Editing a minibinder against a DUF6265 domain-containing protein

The binder covered a surface of strands and loops on a DUF6265 domain-containing protein from Cytophagales, where aromatic and aliphatic side chains lay among glycines and charged residues. All structures were computed, and every change in binding described here was a prediction rather than a measurement.

The target sequence was: MLPNILSMKNLCALLFVCISFSSFSQEHDFGWISGRWVGPGFGGTFEEVWSEPDSNGDLMGMFRYFDSEGKVQFYEFWILNETGLKLRHFNDDFTAWEEKAEFIDFSMIESSKNKITLKGLTYELIAADEVEIHLDMKHGEEVKTEVFRLKKQE

The starting minibinder, of 91 residues, was: MELVEEMKRLAKELEKTDDPEERKRLAEALIELIEEFGEKHPKAKPYFYRVLMKFFYAINGSKSGSDDEEYYQDALIELLDFVEYFKEGVQ

The two are predicted to dock like this:
């Protein structure tokens, strides 16, 4: 009686193929967002500064919001890695909004060559020097998406 | 003026409310009033943005923790201070 060797070989090959498909997921490449970006938002001005990637491809960034008179209203500092974007907010006197062990977390959904999709926050490069940011603001049953367009600076 | 008085009324009610569902409903109503105020007074929008964000974080919670009370308290303090300033400046 011959063993079902062909079935075992096919099972191993099928499993190997499935693992290979999982291994071909797009690598996170956040380098396109590096630089300083400025644009209008909520009647004031957004400024974002993104670092070059580190050896793991992770970035850090910072943000400040200017009112219509050019005064800074608050700051943010964040890290971006494959799990998402984590940020903390600071008043203009540098006191934090969040407690020592707390932060705001935008979990990663997916990323591609020109787009980072986080839960409730999306960055998309829409031109060589322009990023479009979508921020979901849900209250009640309605989701409002705010759209900001920032231009890359020198 | 009526919008400013309504924001003040709801903010003071939120200060006194202990029920989490009522606090969430009051904060959602305040967000809508703040947005309406900003449409009627575009120069005020940048000064309300931080208050709006703090209410949004309070309603949806911190992703890393559970202490929403600080966001509520900060948002309420800042809103009431601005409402009093705006009310005095209008008169």
């Amino acid at each position: 009686m011959l063993p079902n060797i062909l079935s075992m070989k096919n099972l191993c090959a099928l499993l190997f193929v499935c693992i290979s498909f999982s291994s071909f997921s797009q690598e996170h490449d956040f380098g396109w967002i590096s630089g300083r970006w400025v644009g209008p938002g909520f009647g004031g001005t957004f400024e974002e500064v993104w670092s070059e990637p580190d050896s793991n491809g992770d970035l850090m960034g910072m943000f400040r919001y200017f009112d219509s008179e050019g005064k800074v209203q608050f700051y943010e500092f964040w890290i971006l890695n494959e799990t998402g974007l984590k940020l903390r907010h600071f008043n203009d006197d540098f006191t934090a909004w969040e407690e020592k062990a707390e932060f705001i977390d935008f979990s990663m959904i997916e990323s591609s060559k020109n787009k980072i999709t986080l839960k409730g926050l999306t960055y998309e490069l829409i031109a060589a020097d322009e990023v479009e940011i979508h921020l979901d603001m849900k209250h009640g049953e309605e989701v409002k998406t705010e759209v900001f367009r920032l231009k890359k600076q020198e | 003026m009526e919008l400013v008085e309504e924001m003040k009324r709801l903010a003071k009610e939120l200060e006194k409310t202990d029920d989490p569902e009522e606090r969430k409903r009051l904060a959602e109503a305040l967000i809508e009033l703040i947005e309406e105020f900003g449409e009627k007074h575009p120069k005020a929008k940048p000064y309300f943005y931080r208050v709006l964000m703090k209410f949004f974080y309070a309603i949806n919670g911190s992703k890393s923790g559970s202490d929403d009370e600080e966001y509520y308290q900060d948002a309420l303090i800042e809103l009431l201070d601005f409402v009093e300033y705006f009310k005095e400046g209008v008169q």

The binder's third helix lay across target F42, F74, W97 and M137, flanked by its second and fourth helices. Each round edited the reference, meaning the best design up to that point. Edited positions always belong to the binder, and the residues they contact to the target.

Round 1 combined L52N and K63R. L52 had rested on target F42 and M137, and K63 on I104. With these edits, the binder was predicted to bind less tightly. N52 kept no steady contact, while R63 moved to target D105 and the like-charged K119. Lost hydrophobic packing and charge repulsion could each have contributed.

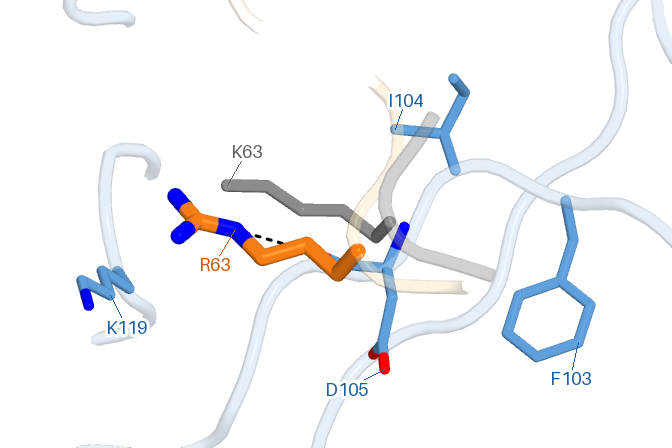
K63R beside target I104, D105 and K119, with the old side chain gray, the new one orange and target residues blue. These views use one predicted model apiece and draw its polar contacts as dashes; some don't hold up in repeat predictions, and the text doesn't count them.

Round 2 introduced P46K and S62A. P46 had sat against target G43, G44, Y65 and D67, whereas S62 only grazed F103. Owing to this pair, the modelled complex weakened greatly, and the binder could not be placed reliably. A long lysine probably did not fit where proline had lain close to the target's glycines.

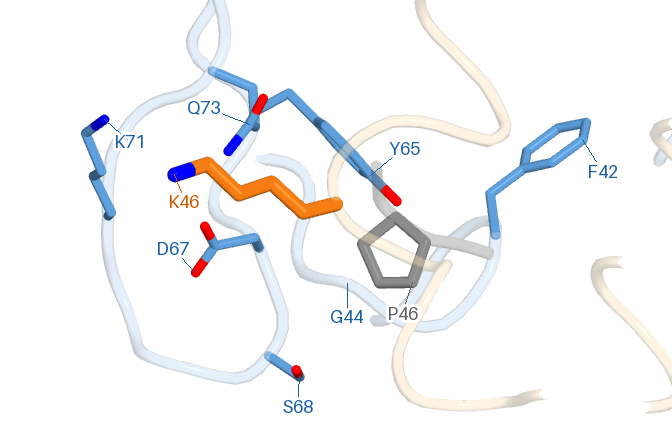
P46K, laid onto the earlier design's pose, near target G44, Y65 and D67.

Round 3 paired Y49F with Y71M. Y49 had packed among target F42, F46, Y65 and F74, and Y71 against W97 and E98, with a hydrogen bond to the latter. Taken together, the edits appeared to favor predicted binding, and both entered the reference. F49 kept the same aromatic neighbors, while M71 retained only W97. Shedding a hydroxyl may have suited that nonpolar cluster, although neither edit was tested alone.

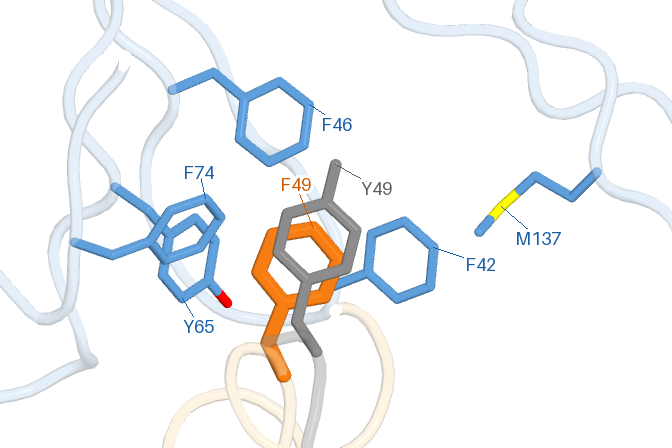
Y49F among target F42, F46, Y65 and F74.

Round 4 made E28S and P46T. E28 had touched target G140, and P46 lay on G43, Y65 and D67. When these were introduced, binding was expected to weaken. S28 and T46 formed hydrogen bonds to the backbone of target G140 and S68, respectively, but T46 lost Y65. Its branched side chain may have fitted poorly, though E28S could also have been responsible.

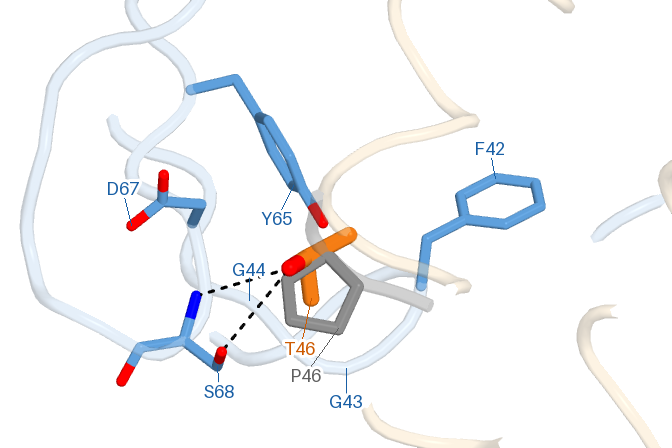
P46T near target G43, Y65, D67 and S68.

Round 5 tested R50K and E70K. R50 had packed on target F74 and W97, bonded to the Q73 backbone and formed a salt bridge with D92; E70 lay near the like-charged E99. Binding was computed for the pair, which neither clearly helped nor hurt, and the reference stood. K50 kept only the aromatic packing, while K70 bonded to the backbone of target A96 and W97. Losses at one site may have offset gains at the other.

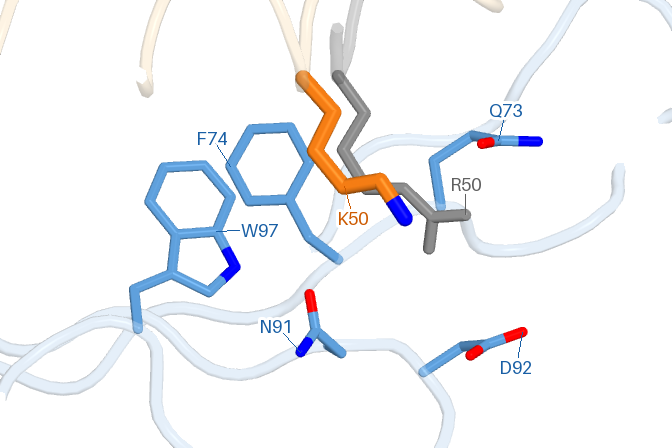
R50K near target Q73, F74, D92 and W97.

Round 6 brought P46Y and K54I. P46 had adjoined target G43, Y65 and D67, while K54 lay on W97 and hydrogen-bonded to N91. The predicted consequence was greatly weakened binding. No dependable arrangement of the complex emerged. Tyrosine was plausibly too bulky at position 46, and isoleucine could not supply lysine's hydrogen bond.

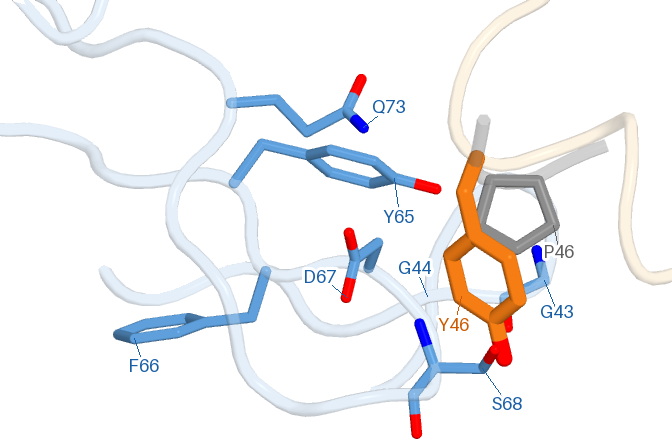
P46Y, superposed on the earlier design's pose, near target G43, Y65 and D67.

Round 7 joined P46S to E70K, replacing the proline on target G43, Y65 and D67 and the glutamate near E99. With these edits, the modelled binder held the target about as tightly, and the reference was unchanged. S46 preserved proline's packing and added hydrogen bonds to target S68 and the F42 backbone; K70 bonded to the A96 backbone. Serine seemed small enough to fit, although the added bonds brought no evident gain.

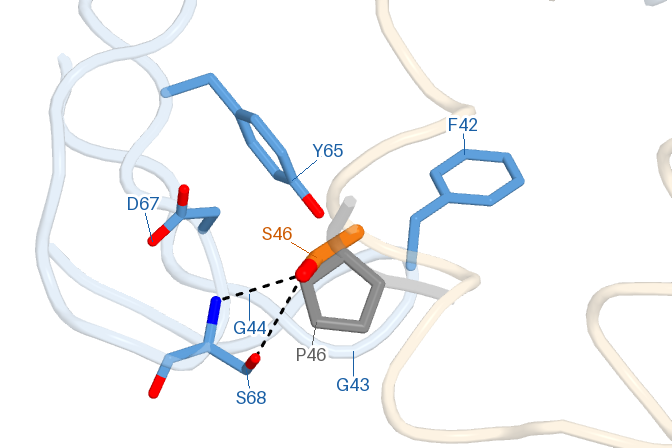
P46S near target F42, G43, Y65, D67 and S68.

Round 8 combined L52E and Y57R. L52 had no steady partner in this reference, but Y57 lay against target H89, W97, E98 and I104. Owing to these edits, the complex was predicted to weaken sharply. E52 merely brushed target H139, and R57 kept W97 and I104 but lost H89 and E98. Placing charges beside largely nonpolar surface was probably costly, as was removing the ring.

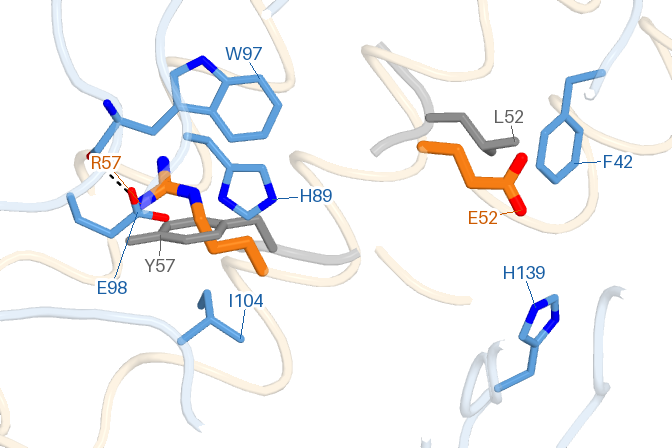
Y57R and L52E near target F42, H89, W97, I104 and H139.

Round 9 introduced Y47K and M53T. Y47 had packed on target D67 and E69 and bonded to S68, while M53 touched W97 and M137. Together, the edits appeared to disfavor binding in the model. K47 formed a salt bridge with target E69, and the shorter T53 reached only W97. An exposed ion pair presumably could not repay the packing lost at both positions.

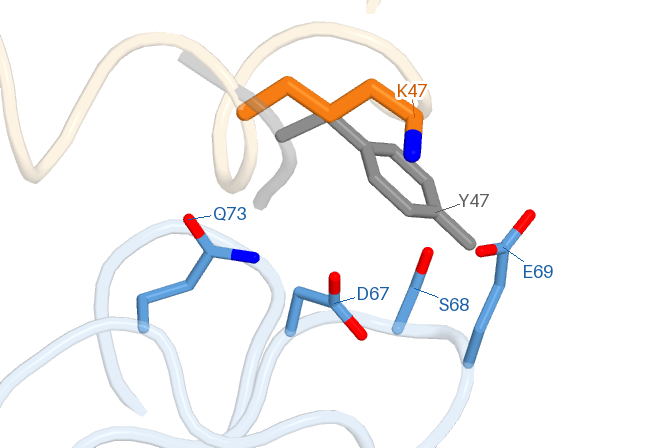
Y47K beside target D67, S68 and E69.

Round 10 made K45L and G61V, at residues that had only skimmed target F42 and I104, respectively. Once these were introduced, binding was expected to decline. L45 packed against F42 and V61 against I104, while binder Y47 lost its packing on target E69. The contacts did not readily explain the result, since added hydrophobic packing would ordinarily help.

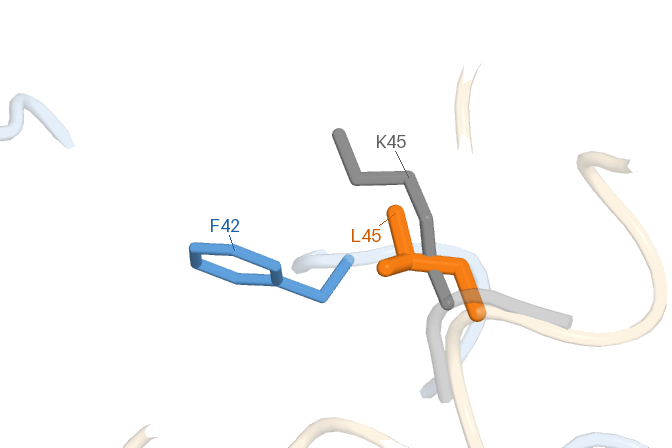
K45L beside target F42.

Round 11 paired P46Y with R50N. P46 had rested on target G43, Y65 and D67, and R50 had engaged Q73, F74, D92 and W97. The computed evaluation showed that the pair hurt binding severely. The binder's placement was again uncertain. A second such result with tyrosine suggested crowding at position 46, though asparagine may also have been too short to replace arginine.

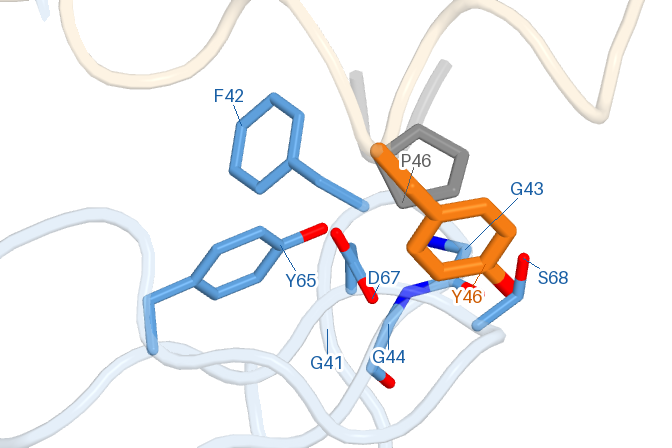
P46Y, overlaid on the earlier design's pose, near target G43, G44, Y65 and D67.

Round 12 combined E35Y, P46S and R50K. E35 had hydrogen-bonded to target H139, P46 lay on G43, Y65 and D67, and R50 spanned Q73, F74, D92 and W97. The predicted consequence was strengthened binding, and all three were carried forward. Y35 packed on target F42 and K144 and bonded to E146. S46 again bonded to S68 and the F42 backbone, and K50 exchanged the D92 salt bridge for a hydrogen bond to N91. Because P46S and R50K had each appeared in neutral pairs, the new ring was a plausible contributor, but it was never isolated.

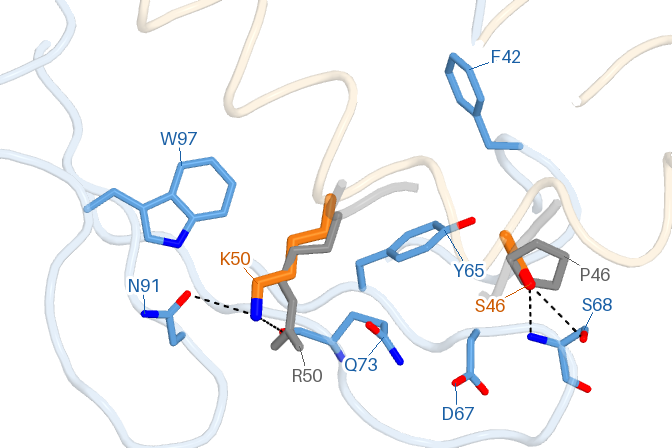
P46S and R50K near target Y65, S68, Q73, N91 and W97.

Round 13 tested L52F, Y57N and S64D. L52 now touched target F42 and M137, Y57 lay on H89, I104 and F106, and S64 grazed E102. With these edits, the binder was predicted to bind less tightly. F52 kept leucine's partners, but N57 made only glancing contacts and D64 no steady ones. As in round 8, removing the ring at position 57 was a likely cost.

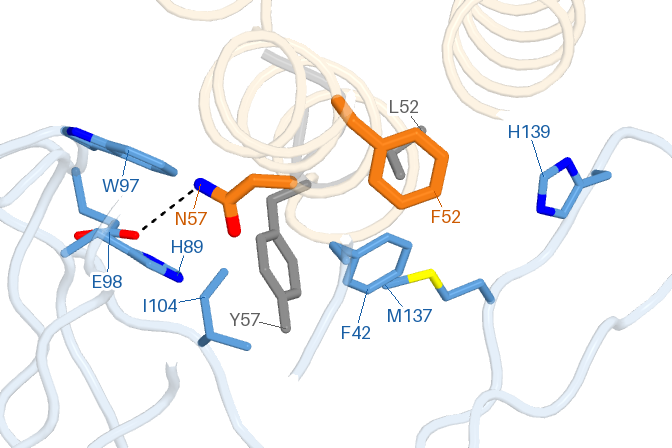
Y57N and L52F near target F42, H89, I104 and M137.

Round 14 made the single edit Y72L, at a fourth-helix residue without steady target contact. Owing to Y72L, the modelled complex strengthened, and this variant became the reference. L72 likewise stayed off the target, although binder M71 gained packing on target E98 and binder K50 lost its bond to Q73. The effect was presumably indirect, perhaps through the packing of the binder's helices.

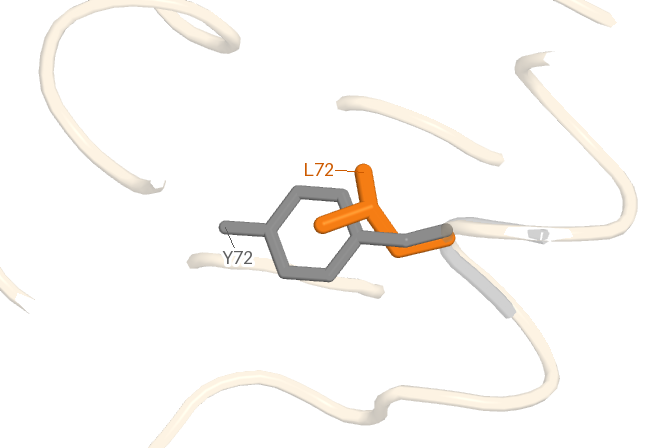
Y72L, with no target residue close enough to be drawn.

Round 15 introduced E32Q and Y47F. E32 had packed on and bonded to target H139, near the like-charged E142; Y47 lay on D67 and E69 and bonded to S68 and E69. Taken together, the edits were predicted to be roughly neutral, and they were not retained. Q32 kept its hydrogen bond and F47 its packing, suggesting that the ring at position 47 mattered more than its hydroxyl.

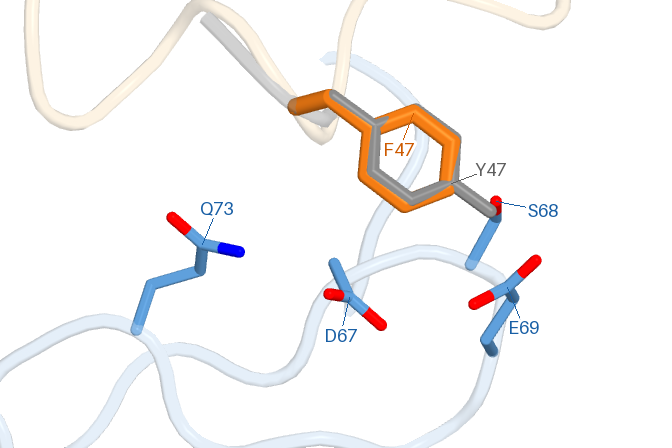
Y47F beside target D67, S68 and E69.

Round 16 made L26I, at a second-helix residue with no stable target partner. When it was introduced, binding was expected to stay about the same, so the reference stood. I26 also had no such partner, and this conservative exchange probably disturbed little.

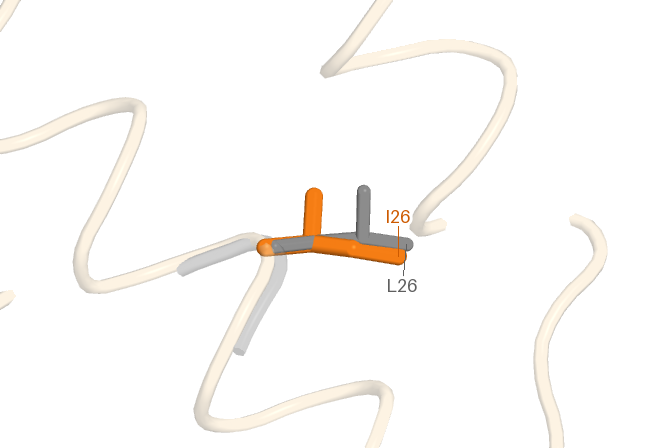
L26I, with no target residue near enough to be shown.

Round 17 paired F56E with D68H. F56 had packed on target M137 and K138, and binder D68 lay near the like-charged target E99. Binding was computed for these edits, which hurt it greatly. E56 still touched M137 and bonded to the K138 backbone, H68 had no steady contact, and binder Y57 lost target H89 and F106. A carboxylate was probably a poor substitute for a ring against methionine.

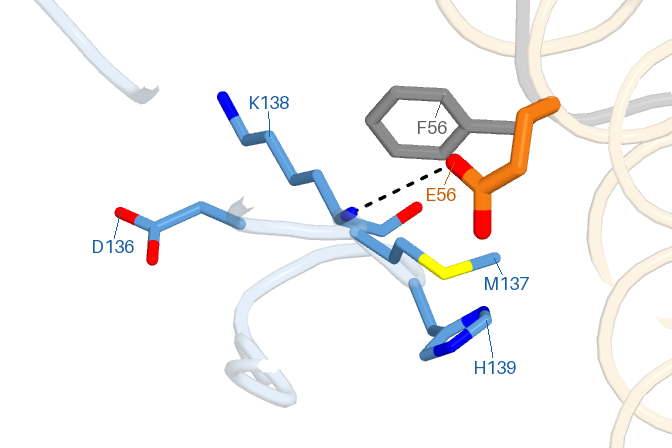
F56E near target M137, K138 and H139.

Round 18 combined E69K and F82L, both in the binder's fourth helix and neither in steady contact with the target. The predicted consequence was strengthened binding, and both were kept. The new residues also stayed off the target, while binder S46 and Y47 lost hydrogen bonds to target F42 and S68, respectively. The contacts did not explain the gain; reduced negative charge facing an acidic target, or altered internal packing, might have contributed.

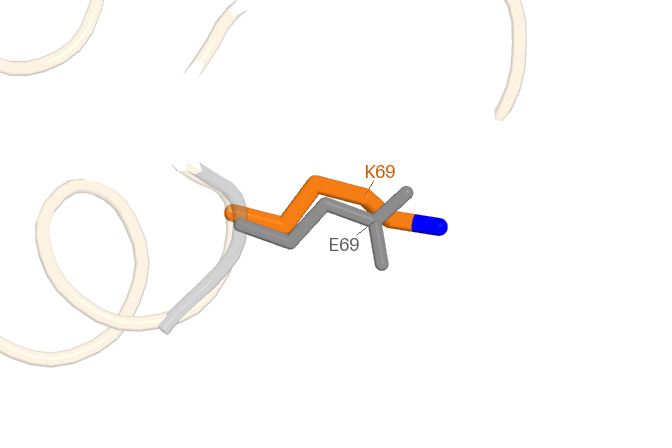
E69K, with no target residue within drawing range.

This variant was the best overall, with a confidently modelled interface and predicted binding far better than that of the starting design. It carried E35Y, P46S, Y49F, R50K, E69K, Y71M, Y72L and F82L.

The final sequence was: MELVEEMKRLAKELEKTDDPEERKRLAEALIELIYEFGEKHPKAKSYFFKVLMKFFYAINGSKSGSDDKEMLQDALIELLDLVEYFKEGVQ

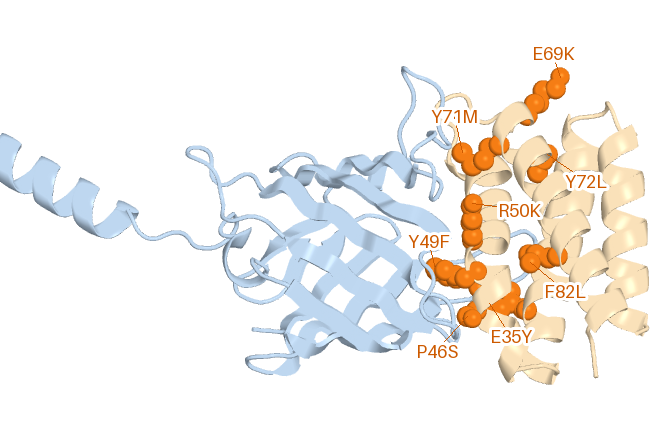
The final complex, with the target pale blue, the binder pale orange and side chains differing from the start as orange spheres.

The predictions favored a largely hydrophobic third helix on this target: binder F49 in the cluster of target F42, F46, Y65 and F74, binder L52, M53 and F56 around target M137, and an aromatic ring at position 57 against target H89, I104 and F106. They also favored a small residue, serine or proline, at position 46, a ring at 47, and long basic side chains at 50 and 54 that could lie on target W97 while reaching polar partners. On the flanks, the preferred design placed Y35 against target F42 and K144 and M71 against W97, and it benefited from leucine at 72, away from the interface. Most edits were tested in combination, so these assignments remained inferences. The predictions argued against bulky residues at position 46, against charged or short polar residues at 52, 53, 56 and 57, and against giving up nonpolar packing for an extra hydrogen bond or salt bridge.